Designing a Minibinder for a Mitogen-Activated Protein Kinase

A protein surface that mixes leucines and aromatic rings with charged and polar groups poses a chemical problem: a partner must cover the greasy parts without paying too much to strip water from the rest. The target here, a eukaryotic mitogen-activated protein kinase, offers such a site, built mostly from helices and loops. The binder is a 73-residue miniprotein that faces it with its first and third helices.

Target sequence: MQPATAVETVHGQLFHVGPRYTNLTHIGEGAYGMVVSANDNMIGDRVAIKKISPFEYQTYCQRTLREIKILTRFRHENIIDIRDIITASSVDAMRDVYIVQCLMETDMFKLLKTQNLSNEHVCYFLYQILRGLKYIHSANVLHRDLKPSNLLLNTTCDLKICDFGLARVADPSTITRAS

Starting binder sequence: NREFTPEERFEKRFIAVEGLIDFIQELFAHPDDDSEEVRDQMFDDFKREMREEYGLNDDLIDIITSAYNRVFH

This is the structural model for those sequences.
Amino acid sequence: MQPATAVETVHGQLFHVGPRYTNLTHIGEGAYGMVVSANDNMIGDRVAIKKISPFEYQTYCQRTLREIKILTRFRHENIIDIRDIITASSVDAMRDVYIVQCLMETDMFKLLKTQNLSNEHVCYFLYQILRGLKYIHSANVLHRDLKPSNLLLNTTCDLKICDFGLARVADPSTITRAS
Amino acid sequence: NREFTPEERFEKRFIAVEGLIDFIQELFAHPDDDSEEVRDQMFDDFKREMREEYGLNDDLIDIITSAYNRVFH
């Protein structure tokens, strides 16, 4: 018998993300659900997976879905991406949605509080912040909640801007609406 | 000697990152003022504030300026 169902349990929550995503470890709680890290068996790397239950927490999910809509239109190395979206088809979790993103181990707030950075690292991080912000501005998007905790970092010193839940699209027609 | 301790250097770097973020948020909050000349003047004012009010040294100001110029020029 092959009992290899594509389900893992983390802190009492079922994650229907296998067989591609396995070896789940809890890393946090969002307003709408749990966040875990996992192995991506297709590429041999770890990823972050957010579990979203949109029919249970509609107001918070609407902000998150707005963020996802904005992020899926962006393609820039200094902005967090969406690698995969999983809709599970199981008896227990047919409504759940799983958002897969690159795994980021820390953020600029934590990094600045815990590490003695070299001048070269500081310059590289500042450069990446400015590159990402220039791209966001060129797409007529205002982030509106940019702070060090929304600047994610991985172990190879890649910086990615996240948390577009409060972002707005600038409307040139509104700015230029003169009678 | 008057060189920064490791703790002071760390604090100044934290101020530099937070300050740059605050500057960029201010820059984008006023899209009517997005000419290159206005932006560069705002950046000059930002650098002066970081140096005079927060004590950033020449190395940090140079790093910030290099990053700014590579992106906006």

All structures and binding effects described here are computed, and none has been measured. Each mutant is made from the baseline, meaning the best design so far, and is compared with it. Mutations are always in the binder.

Problem 1. Is Q25W predicted to be a gain, a loss, or a wash? Solution. A loss. Q25, in helix 1, only grazes the target's loop residue L146. With tryptophan there, the complex cannot be modelled with confidence, so there are no new contacts to inspect. The large, rigid ring may fit poorly where a slender polar side chain sat. The starting design remains the baseline.

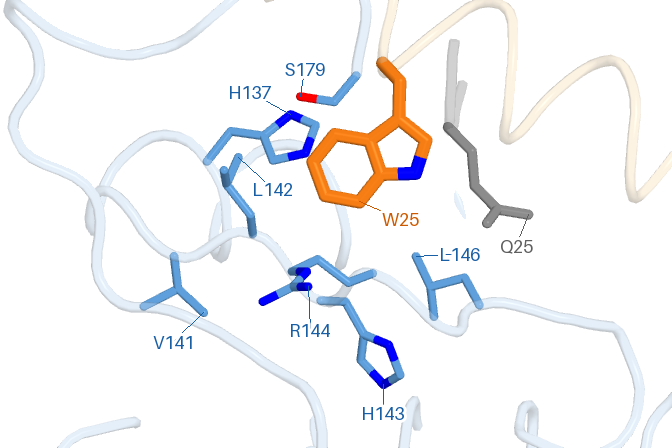
Q25W near target H137, L142, R144 and L146, with the old side chain in gray, the new one in orange and target residues in blue. In every panel, a dashed line is a polar contact in that particular model; the text follows the consensus of the predictions, so the two can differ.

Problem 2. Which better describes the L20F, D59E double mutant: a stronger predicted binder than the baseline, or a weaker one? Solution. A stronger one. In helix 1, L20 lies against target L126 and L130, while F20 rests on L126. In helix 3, D59 hardly reaches target N119, whereas E59, one methylene longer, packs against it and forms a hydrogen bond. Elsewhere, binder I21 gains contact with target I129, and binder F28 and F72 with target L130. Better polar reach and snugger nonpolar packing could both contribute, but their effects cannot be separated. Both mutations are carried forward.

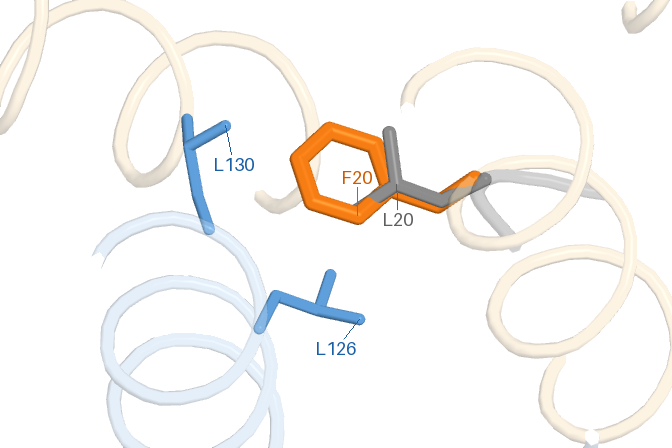
L20F beside target L126 and L130.

Problem 3. Does F20R leave the predicted affinity intact? Solution. No, it drops sharply. F20 sits against L126 on a target helix, and the arginine mutant has no reliable placement. The likely cost is pushing a charged group among leucines, which offer nothing to replace the water it gives up. F20 stays.

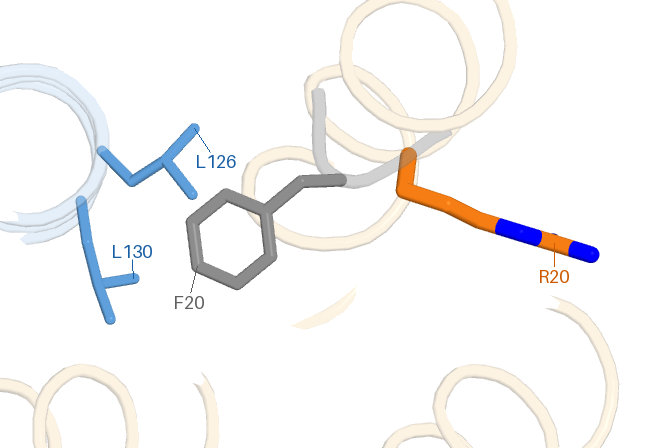
F20R, laid onto the earlier design's pose, with target L126 and L130.

Problem 4. How should the I21V, E59L mutant rank against the baseline in predicted binding? Solution. Below it. I21, in helix 1, nestles among target I129, L146, K147, P148 and L151, while E59 hydrogen-bonds to target N119. The mutant's binding mode is uncertain. Valine would fill less of the pocket, and leucine's side chain cannot make the hydrogen bond, so either mutation or both could be responsible. Neither is kept.

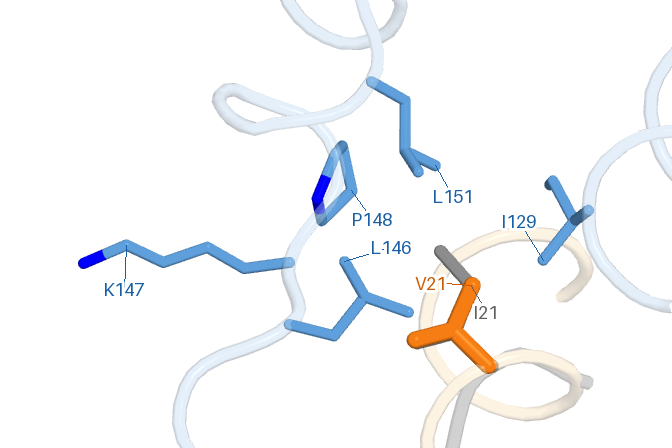
I21V among target I129, L146, K147, P148 and L151.

Problem 5. Would the A67L, R70A mutant outcompete the baseline for the target? Solution. No, it is predicted to lose by a wide margin. Both positions lie in helix 3, where A67 meets target L126 and R70 lies against target Y127. No trustworthy complex emerges for the mutant. Leucine may crowd a space suited to a methyl group, and alanine may leave the tyrosine uncovered, but this pair cannot apportion the blame. The baseline stands.

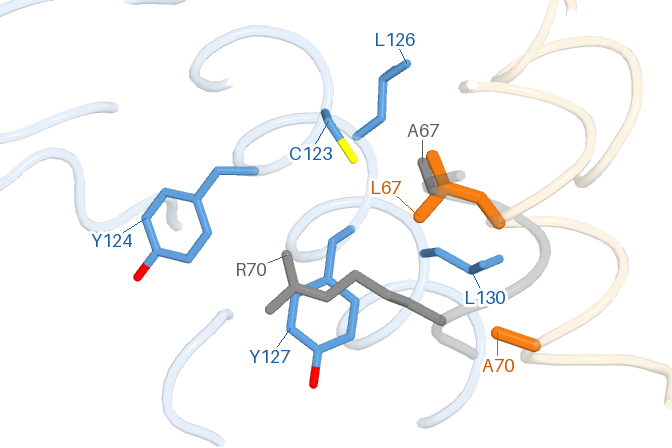
A67L and R70A with target C123, Y124, L126, Y127 and L130.

Problem 6. A quick check on D33V: predicted gain, loss, or wash? Solution. A large gain. D33, in a binder loop, makes no lasting contact with the target. V33 just brushes target H137, and binder A67 picks up contact with target Y127. These small changes do not explain so large an effect. Removing a charge near the interface or altering the loop's preferred shape might help. D33V joins the baseline.

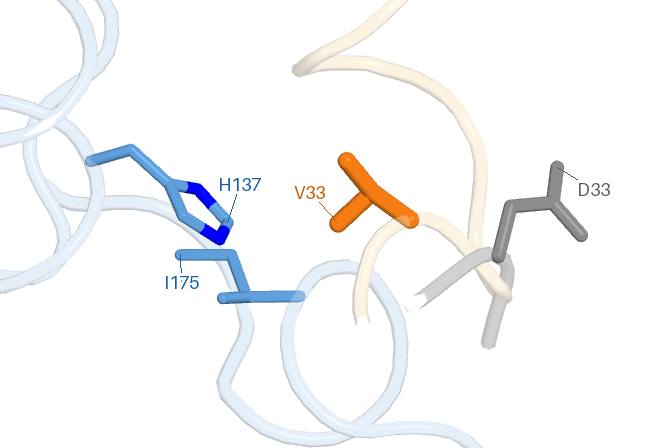
D33V with target H137 and I175.

Problem 7. Is the Y68L mutant expected to bind more strongly than the baseline, or more weakly? Solution. Far more weakly. Y68, in helix 3, makes only glancing contact with target L130, yet the leucine mutant cannot be positioned reliably. Direct contact hardly accounts for this. The aromatic ring may instead brace the binder's own helices in the arrangement that the interface needs. Y68 is retained.

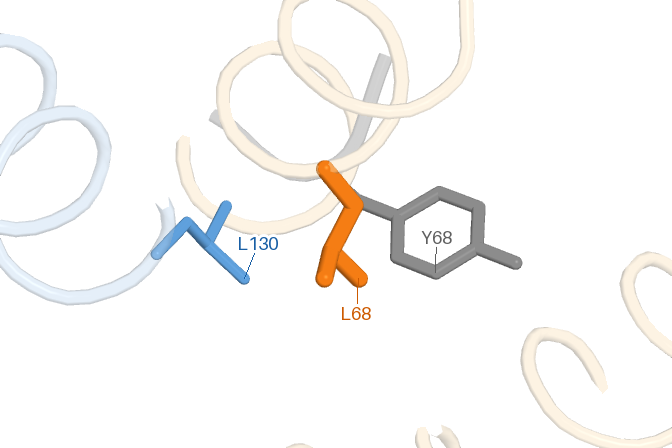
Y68L near target L130.

Problem 8. Does F72V preserve the binder's computed affinity? Solution. No, it falls steeply. F72, near the end of helix 3, covers target L130. V72 has no persistent target contact, and its neighbour V71 loses contact with target K134. Valine is nonpolar too, but it appears too short to span the gap that the phenyl ring bridges. The baseline keeps F72.

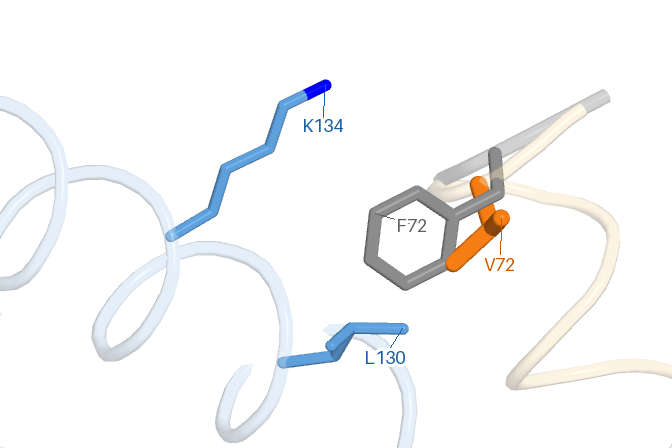
F72V with target L130 and K134.

Problem 9. Where should P31Y rank relative to the baseline in modelled binding? Solution. About level with it. P31, in a binder loop, skims target T174 and I175, and Y31 touches target T176 just as lightly. Binder F20 also loses a contact with target L130 that it makes in the current baseline. Trading one marginal contact for another seems to offer little, and the mutation is not carried forward.

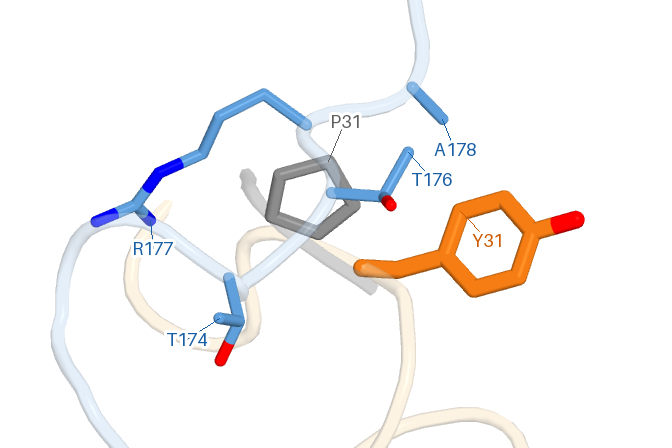
P31Y near target T174, T176, R177 and A178.

Problem 10. Would R70K beat the baseline in a competition for the target? Solution. Plausibly not; the two are predicted to be evenly matched. K70 leans on target Y127 as R70 does. Binder V17 loses contact with target M108, and binder I21 with target K147, at no evident net cost. Lysine shares arginine's long chain and positive charge, which may be all this position asks. R70 stays in the baseline.

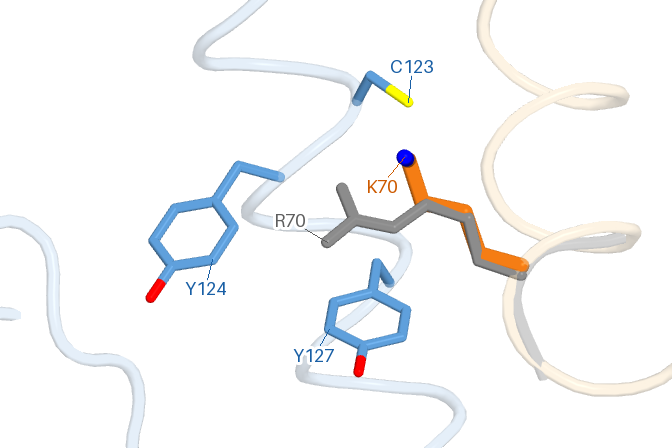
R70K with target C123, Y124 and Y127.

Problem 11. Does I63Q come out as a computed gain, loss, or wash? Solution. A loss. I63, in helix 3, fits against target N119, V122 and C123. Q63 still touches the first two and adds a hydrogen bond to N119, but no longer meets C123. The new bond probably fails to repay the lost nonpolar packing and the cost of taking an amide out of water. I63 is kept.

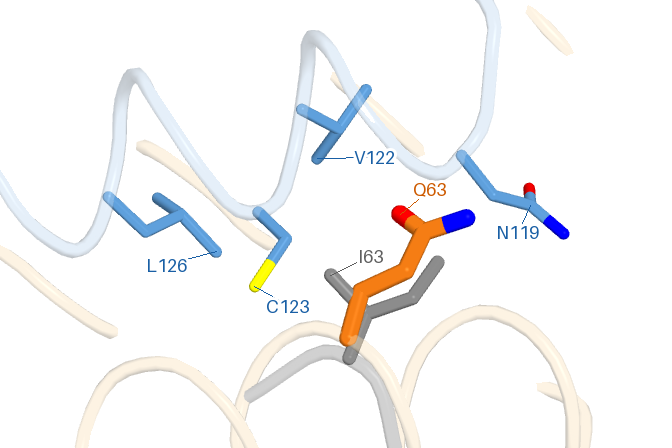
I63Q beside target N119, V122, C123 and L126.

Problem 12. Which better describes V71I: a stronger predicted binder than the baseline, or a weaker one? Solution. A much weaker one. V71, in helix 3, contacts target Y127, L130 and K134. I71 keeps the first two but exchanges K134 for target R131. That swap alone does not explain the size of the loss. One possibility is that the fit is close enough for one extra carbon to disturb how the helices meet. V71 remains.

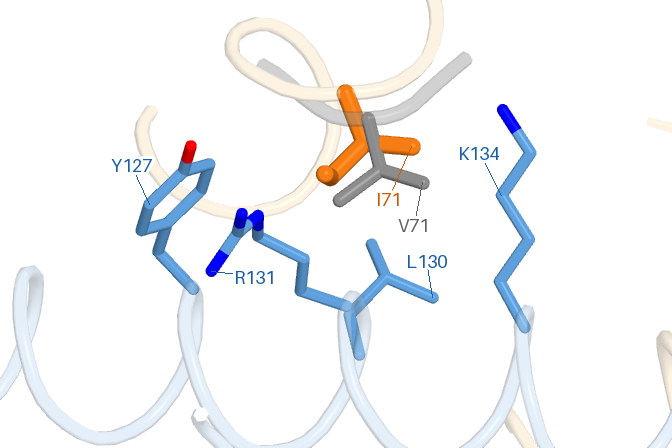
V71I among target Y127, L130, R131 and K134.

Problem 13. Does R70E leave the expected affinity intact? Solution. No, it drops. E70 still lies against target Y127, so the contact partner is unchanged. Since lysine is tolerated here and glutamate is not, the position seems to prefer a positive charge, a longer aliphatic stem, or both. The mutation is set aside.

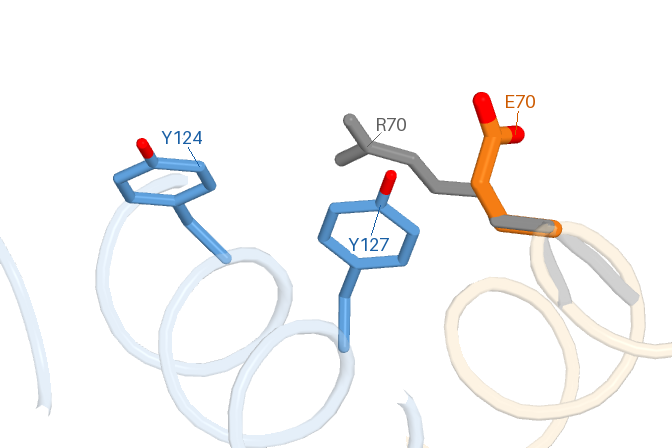
R70E with target Y124 and Y127.

Problem 14. How should R13V be ranked against the baseline in predicted binding? Solution. Above it. R13, in helix 1, hydrogen-bonds to target N119 and the backbone of target L117, and rests on target V122. V13 gives up those bonds and only lightly touches target L112 and V122. Meanwhile, contact with target K134 passes from binder V71 to F72. The contacts offer no clear reason for the gain, though immobilizing and desolvating this arginine may cost more than its bonds return. R13V enters the baseline.

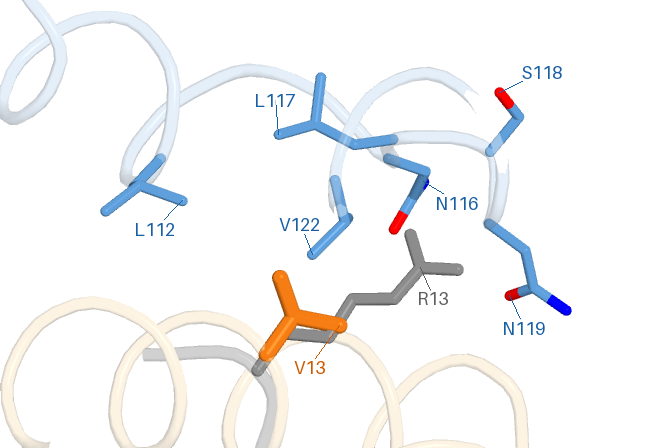
R13V near target L112, L117, N119 and V122.

Problem 15. Would the A29Y mutant outcompete the baseline? Solution. Probably not; their computed binding is about equal. A29, in helix 1, scarcely reaches target T176, while Y29 settles against the target's loop residue L142. Binder F10 also gains contact with target T114. The added contacts bring no clear benefit, perhaps because they lie at the rim of the site. The baseline is unchanged.

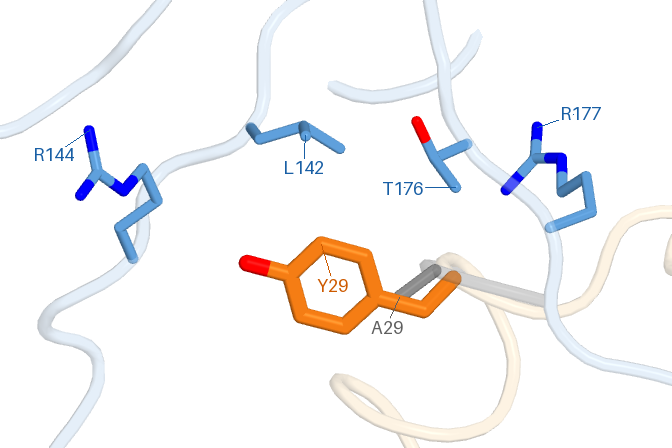
A29Y with target L142, R144, T176 and R177.

The best design of the series carries R13V, L20F, D33V and D59E. It ranks far above the starting design in predicted binding, and its interface is modelled with confidence.

Final binder sequence: NREFTPEERFEKVFIAVEGFIDFIQELFAHPDVDSEEVRDQMFDDFKREMREEYGLNDELIDIITSAYNRVFH

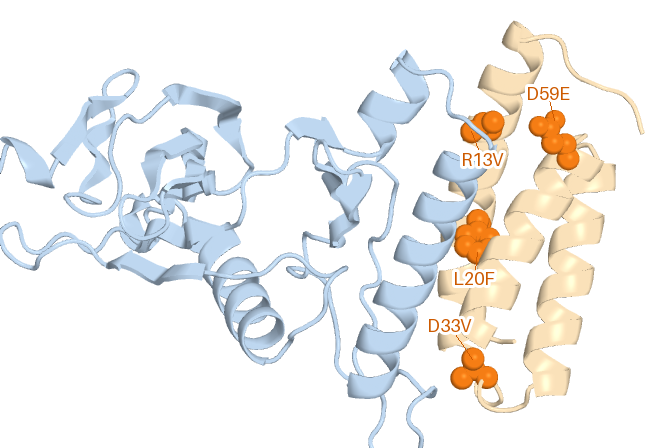
The whole final complex, with the target in pale blue, the binder in pale orange and the side chains that differ from the start as orange spheres.

For this target, the predictions favor a closely fitted nonpolar face with polar contacts at its edges. On binder helix 1, F10, F14 and V17 cover the region around target F109 and L112, while F20, I24 and F28 follow the target helix from L126 to H137, and I21 reaches the pocket by target L146 and P148. Of these, only positions 20 and 21 are varied, and the preferred designs have phenylalanine and isoleucine there. On helix 3, the predictions favor a nonpolar side chain at 63, a long, positively charged one at 70, valine at 71, aromatic rings at 68 and 72, and possibly a small residue at 67.

At the edges of the final model, binder E59 and R9 hydrogen-bond to target N119, R9 also bonds to the backbone of target L117, and binder Q25 bonds to the backbone of target L146. Valine is favored over the original charged residues at binder positions 13 and 33, while tyrosine at 29 or 31 adds little. The predictions argue against arginine at 20, tryptophan at 25, glutamine at 63, glutamate at 70, extra bulk at 71, and smaller aliphatic replacements for the rings at 68 and 72.